Q: The target is a TNase-like domain-containing protein from Nostocales.

Target sequence: MPLSEDWTVASVADGDTITVKRDGETKKIRFCGIDAVEKQQKLGPQAKTYLQSLIDKGDGTVMVIPIEQDKYGRTVAEVFVKPRPGTPGYRSEEEIFLNGDMVRAGFARHYTRYSNNCPNKVVIEQSEQMAIASKAGVWNDPNAVPPWEFRKQKR

Starting minibinder: MKDEEEIDEEFLEDLVDRAEKEPKKISKRALRSLKRILLEYAEKAGFSPEFIKKIEEKMEKLIREA

Co-folded model of the target and the binder:
Amino acid sequence: MPLSEDWTVASVADGDTITVKRDGETKKIRFCGIDAVEKQQKLGPQAKTYLQSLIDKGDGTVMVIPIEQDKYGRTVAEVFVKPRPGTPGYRSEEEIFLNGDMVRAGFARHYTRYSNNCPNKVVIEQSEQMAIASKAGVWNDPNAVPPWEFRKQKR
Amino acid sequence: MKDEEEIDEEFLEDLVDRAEKEPKKISKRALRSLKRILLEYAEKAGFSPEFIKKIEEKMEKLIREA
């Protein structure tokens, strides 16, 4: 099992990107294997707010398992939150896999183009299947456009 | 909640079975998160306690083996 690193979240950029800090070091984290709705898309603000709410359950601390660096200098990672003891809906051993939970909530999609290196891509895939079947987030809008298509249309 | 292609027992079992086929690609931490998601949904959707326990036991086995 890969060792995780504990970091404090300094800011949430959007539904799949955060800035973290530890001991004077700052990193930009990109969530492995997912692509969240863009800020300008219909659910963009909700995706950011939802991610912040998950991070808040662990008092701003995330556990990061780095996978690689991308060409923009971001650390591509799998990210977890450990909720405070007594958090409603969570047992004491449970963690939130942020990458999967963003997809389960319908605020991000499994990004098959870049998920081959994500150790837990099966959980991301299964979270998406549940989101689709339950019509969560973007899956409640049959006209929703994936973020990668939305980015192309901006040109 | 039994209209179209909703999440039924077969859907949840298939989802768990696919995770069983790829155990070395899934960490214990991610499996615990998936377990929570599955059980939370099954409880809210009113699945029988027997079925919920069946899913829980399958997930706990996967977690032990991961």

A: Every structure and binding outcome here is a computational prediction, not a measurement.

Q: Binder K35, in helix 2, sits near the target's like-charged R91. Is K35D likely to make the binder stickier?

A: No, binding is predicted to be about the same. D35 forms a salt bridge with R91, but pairing these probably exposed charges seems to be worth little. The starting design remains the running best.

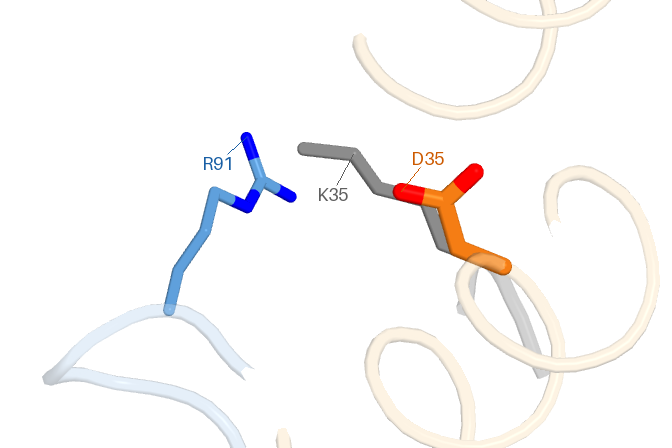
K35D beside target R91, with the old side chain gray, the new one orange and target residues blue. The close-ups each come from a single predicted structure, whose polar contacts are dashed; the description keeps to bonds found in a majority of the models.

Q: Binder A19, in helix 1, grazes target V122 and Q126. Binder R36, in helix 2, rests on target Y90 and E94 and salt-bridges D101. Does A19E/R36E strengthen or weaken the complex?

A: It is predicted to weaken it, and no reliable pose emerges. Glutamate at 36 would face acidic E94 and D101, a plausible cause, though A19E may contribute.

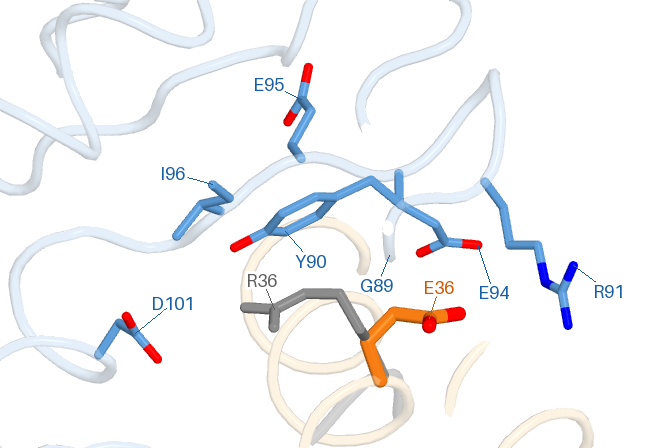
R36E with target Y90, E94 and D101.

Q: Binder I7, in a loop, lies against target M130, A133 and S134. Binder A19 and helix 2's L34 both skim target Q126. Is I7L/A19H/L34K binding stronger or weaker?

A: Weaker, by prediction, with no dependable placement. Lysine at 34 may bring charge into a partly greasy spot, but no swap is isolated.

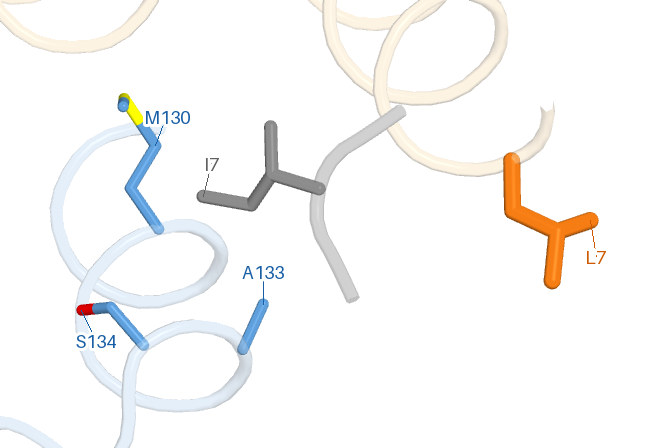
I7L, laid onto the earlier design's pose, with target M130, A133 and S134.

Q: Binder K25, in a loop, brushes target P119 and N120. Is K25R expected to keep, gain or lose binding?

A: It is expected to keep it. R25 is just as peripheral, which may explain why. A salt bridge appears between binder E5 and target K135, but the running best stays.

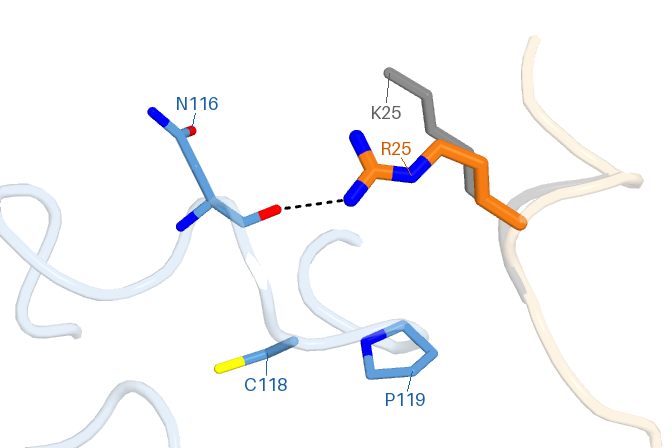
K25R near target N116, C118 and P119.

Q: Binder A19 lightly touches target V122 and Q126, and the binder's loop residue E22 leans on V122. Could A19W/E22A boost binding?

A: No, it is predicted to reduce binding, and the pose becomes uncertain. Tryptophan may be too bulky here, or alanine may leave V122 less covered.

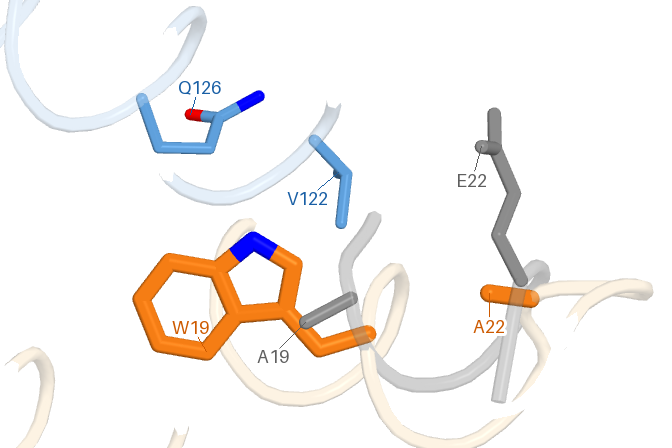
A19W/E22A with target V122 and Q126.

Q: Binder F11, in helix 1, covers target Q129, M130 and A133. Binder K25 skirts target P119, and R36 pairs with target D101. How does F11L/K25Y/R36M affect complex formation?

A: It is predicted to be disfavoured, with no trustworthy pose. Methionine cannot make the salt bridge and leucine offers less surface than phenylalanine, so either could matter, as could Y25.

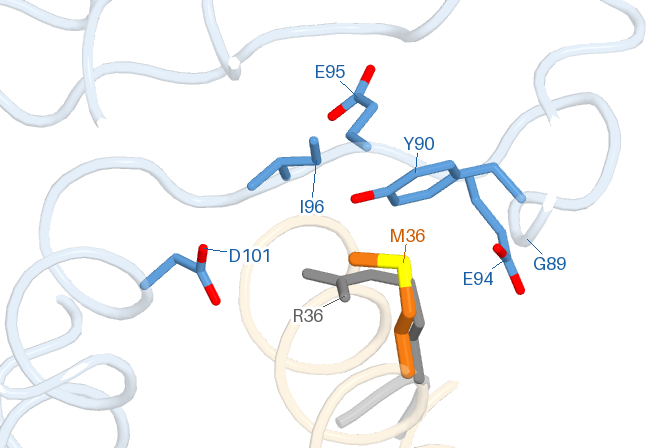
R36M with target Y90, E94 and D101.

Q: In binder helix 2, L34 grazes target V123 and Q126, R36 engages Y90, E94 and D101, and L39 brushes R91. Is L34V/R36K/L39A likely to be stickier?

A: No, it is predicted to be less sticky, again without a settled pose. Lysine keeps the charge but lacks arginine's flat, multiply hydrogen-bonding tip. Arginine may be specifically needed, although each swap at 36 so far comes with others.

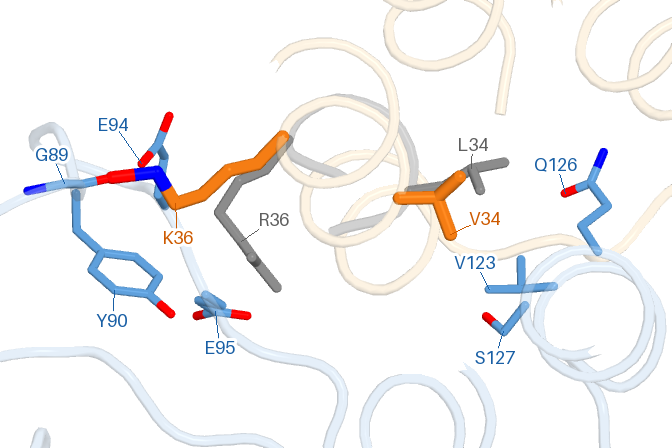
R36K/L34V with target Y90, E94, V123 and Q126.

Q: Binder S33, in helix 2, touches target F97 and hydrogen-bonds to its backbone. Does S33R strengthen or weaken the complex?

A: Neither, in the model. R33 still touches F97 and trades the hydrogen bond for a salt bridge with D101. Elsewhere, binder R36 leaves target Y90 and binder E56 loses target R91, so gains and losses may cancel. The starting design is still the running best.

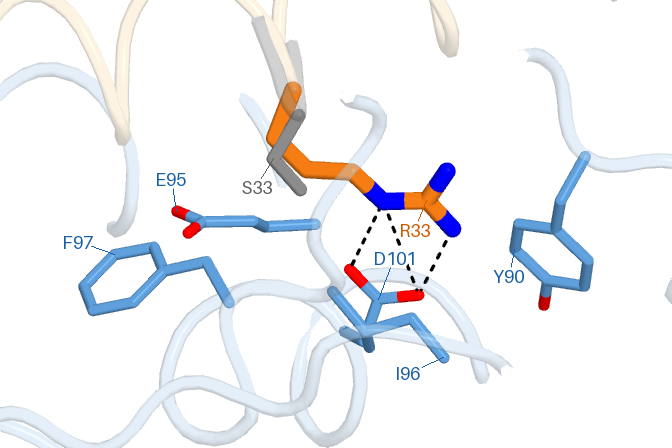
S33R with target Y90, F97 and D101.

Q: Binder I37, in helix 2, rests against target R104. Is I37L binding stronger or weaker?

A: Much stronger, by prediction, and this candidate becomes the running best. L37 reaches target M130 as well as R104. Binder L15, R32 and L34 gain contacts with target Q129, E93 and V123 respectively, while binder I7 and L15 leave M130 and A30 leaves F97. Leucine branches farther from the backbone and suits helices better, which probably lets helix 2 seat more comfortably.

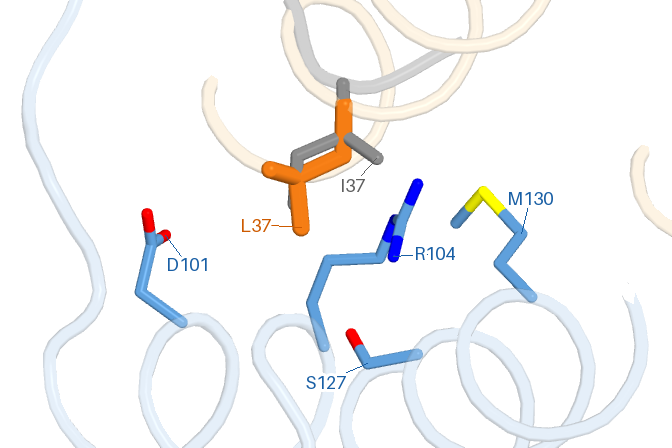
I37L with target D101, R104, S127 and M130.

Q: Binder R29, in helix 2, hydrogen-bonds to target S4, lies on F80 and salt-bridges E95. Binder K35 is near target R91. Should R29N/K35R keep, gain or lose binding?

A: It is expected to gain, and both swaps enter the running best. N29 keeps F80 and hydrogen-bonds to E95 but gives up S4. R35, though still near R91, salt-bridges target E94. That new pair may drive the gain, but the swaps are not separated.

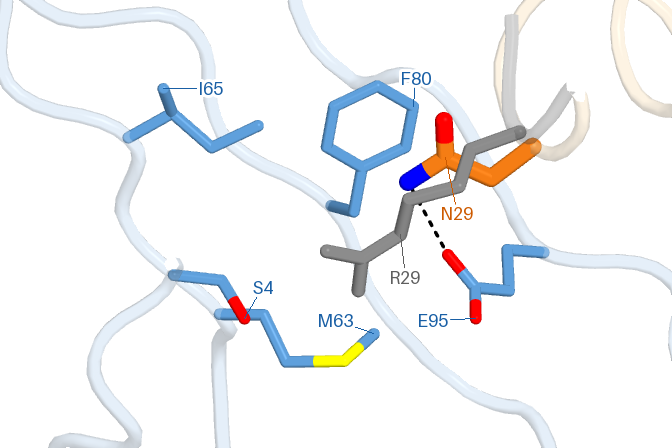
R29N with target S4, F80 and E95.

Q: Binder A45, in helix 2, has no steady target contact. Could A45K boost binding?

A: No, predicted binding stays level. K45 only just reaches target A133, probably too marginal a touch to matter. The swap is not kept.

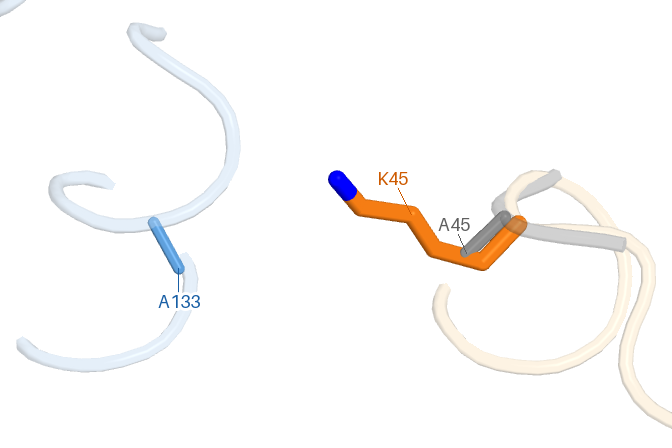
A45K near target A133.

Q: Binder F11 now lies on target Q129 and A133, and helix 2's E40 skims target G89. What does F11Y/E40W do to complex formation?

A: It is predicted to be strongly disfavoured. Y11 hydrogen-bonds to Q129 but loses A133, W40 presses on target R104, and binder Y41 loses target M130. The added bulk may disturb the nonpolar packing around M130 and A133, though either swap could be responsible.

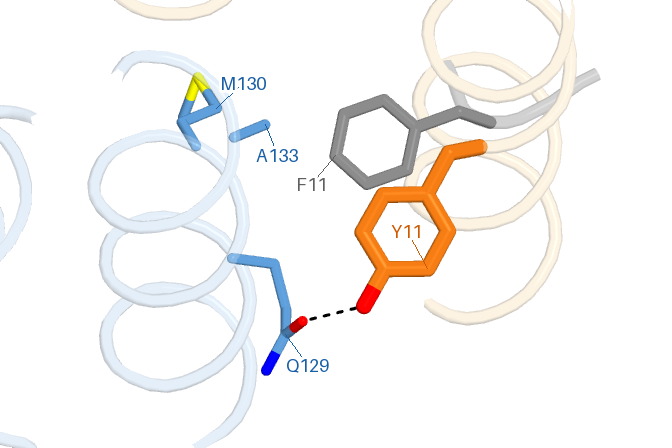
F11Y with target Q129, M130 and A133.

Q: Binder L15, in helix 1, contacts target Q126 and Q129. Binder N29 meets target F80 and E95, and helix 2's Y41 covers target M130, A133 and S134. Is L15I/N29R/Y41F likely to be stickier?

A: Yes, it is predicted to be stickier, and all three join the running best. I15 touches Q126 and M130, R29 recovers its S4 hydrogen bond and E95 salt bridge, and F41 keeps tyrosine's partners. Binder L37 loses M130. Dropping the hydroxyl may suit this mostly nonpolar patch, but the credit cannot be divided. Arginine's return also suggests that N29 was not essential to the earlier gain.

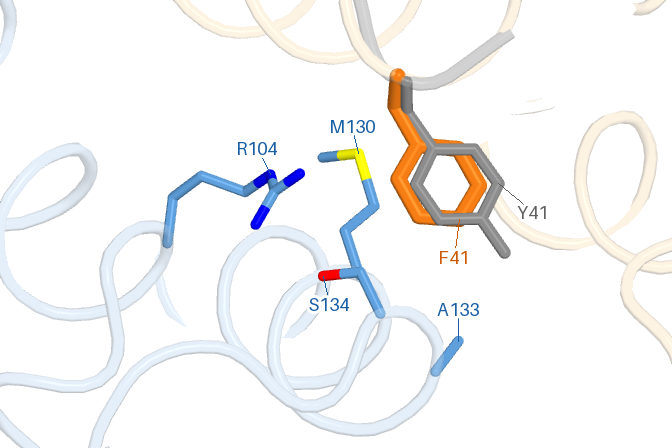
Y41F with target R104, M130, A133 and S134.

Q: Binder I15 sits on target Q126 and M130, A19 grazes target V122, and helix 2's R32 rests on target E93. Does I15L/A19L/R32M strengthen or weaken the complex?

A: It is predicted to do neither, so the running best stands. L15 trades M130 for Q129 and makes a backbone hydrogen bond to Q126. L19 also reaches Q126, and M32 keeps E93. Binder R18 loses target V122 and Q126, perhaps offsetting the gains. Position 19 appears to have room for leucine, and 32 may not need a charge.

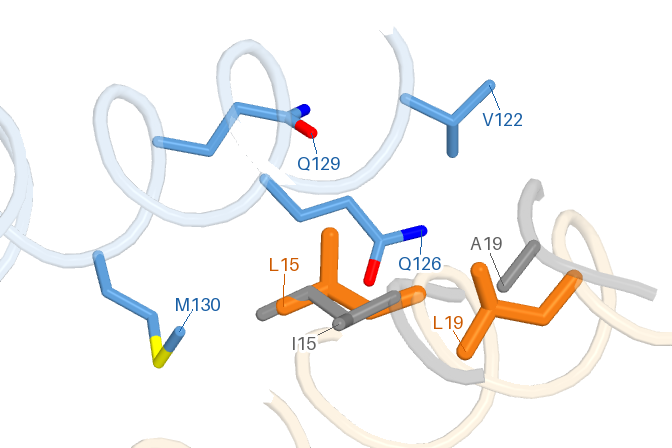
I15L/A19L with target V122, Q126, Q129 and M130.

Q: Binder R18, in helix 1, lies along target V122 and Q126 and salt-bridges E125. Binder R32 touches target E93. Is R18W/R32Y binding stronger or weaker?

A: Weaker, as modelled. W18 retains only Q126, while Y32 contacts target E93 and E94. Binder E60 also loses its salt bridge with target R91. The lost charge pairs are a plausible cause, though the swaps are not tested apart.

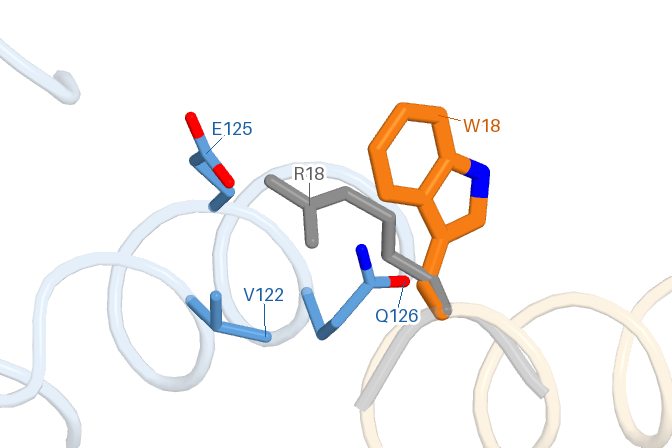
R18W with target V122, E125 and Q126.

Q: In the binder's loop, E22 leans on target V122 and S27 hydrogen-bonds to target N120 through backbone and side chain. Binder R29 engages target S4, F80 and E95. Should E22V/S27Q/R29K keep, gain or lose binding?

A: It is expected to lose a great deal. V22 merely brushes target P119, and Q27 loses its hydrogen bonds to N120. K29 keeps F80 and the E95 salt bridge and adds M63, but drops S4. Binder R18 and K24 lose their links to target E125 and N116. Since an improved candidate carried asparagine at 29, the loosened loop is the likelier cause.

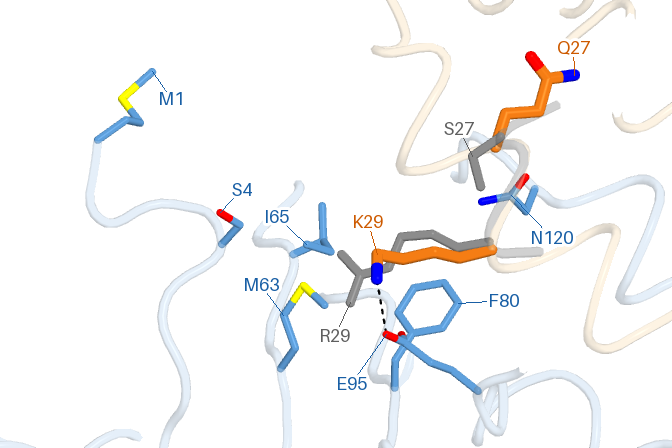
R29K/S27Q with target S4, F80, E95 and N120.

Q: Which design is best overall?

A: The one reached with L15I/N29R/Y41F. It differs from the start by L15I/K35R/I37L/Y41F and is predicted to bind far better, with a confidently modelled interface.

Its sequence: MKDEEEIDEEFLEDIVDRAEKEPKKISKRALRSLRRLLLEFAEKAGFSPEFIKKIEEKMEKLIREA

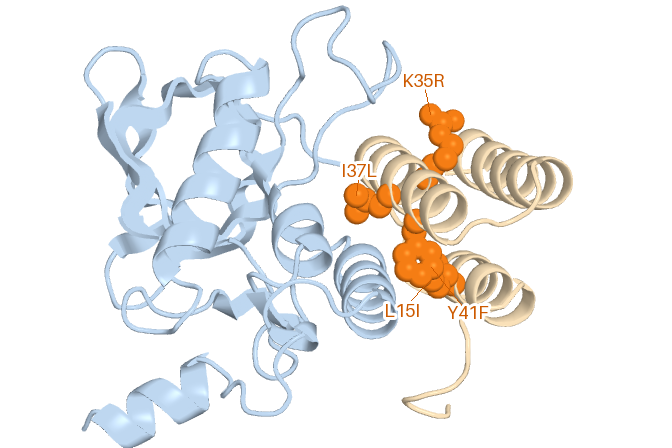
The whole final complex, with the target pale blue, the binder pale orange and side chains that differ from the start as orange spheres.

Q: What does this target want from a binder?

A: The predictions favor nonpolar cover for the target helix bearing Q126, M130 and A133, supplied by binder F11, I15, L38 and F41. Leucine at binder 37, against target R104, has the clearest support, since that swap alone gives a large predicted gain.

They also favor arginines facing the target's acidic residues: binder R36 at D101, R35 at E93 and E94, R18 at E125, and R29 at E95, where asparagine also serves. In the binder's loop, they favor a small hydrogen-bonding serine at 27 for target N120, with E22 against V122.

Candidates that replace R36, disturb that loop, or put tryptophan at binder 18, 19 or 40 all fare worse in the predictions, though always with other swaps alongside. New salt bridges from binder 33 or 35 do not by themselves raise predicted binding, nor do basic swaps at the peripheral positions 25 and 45.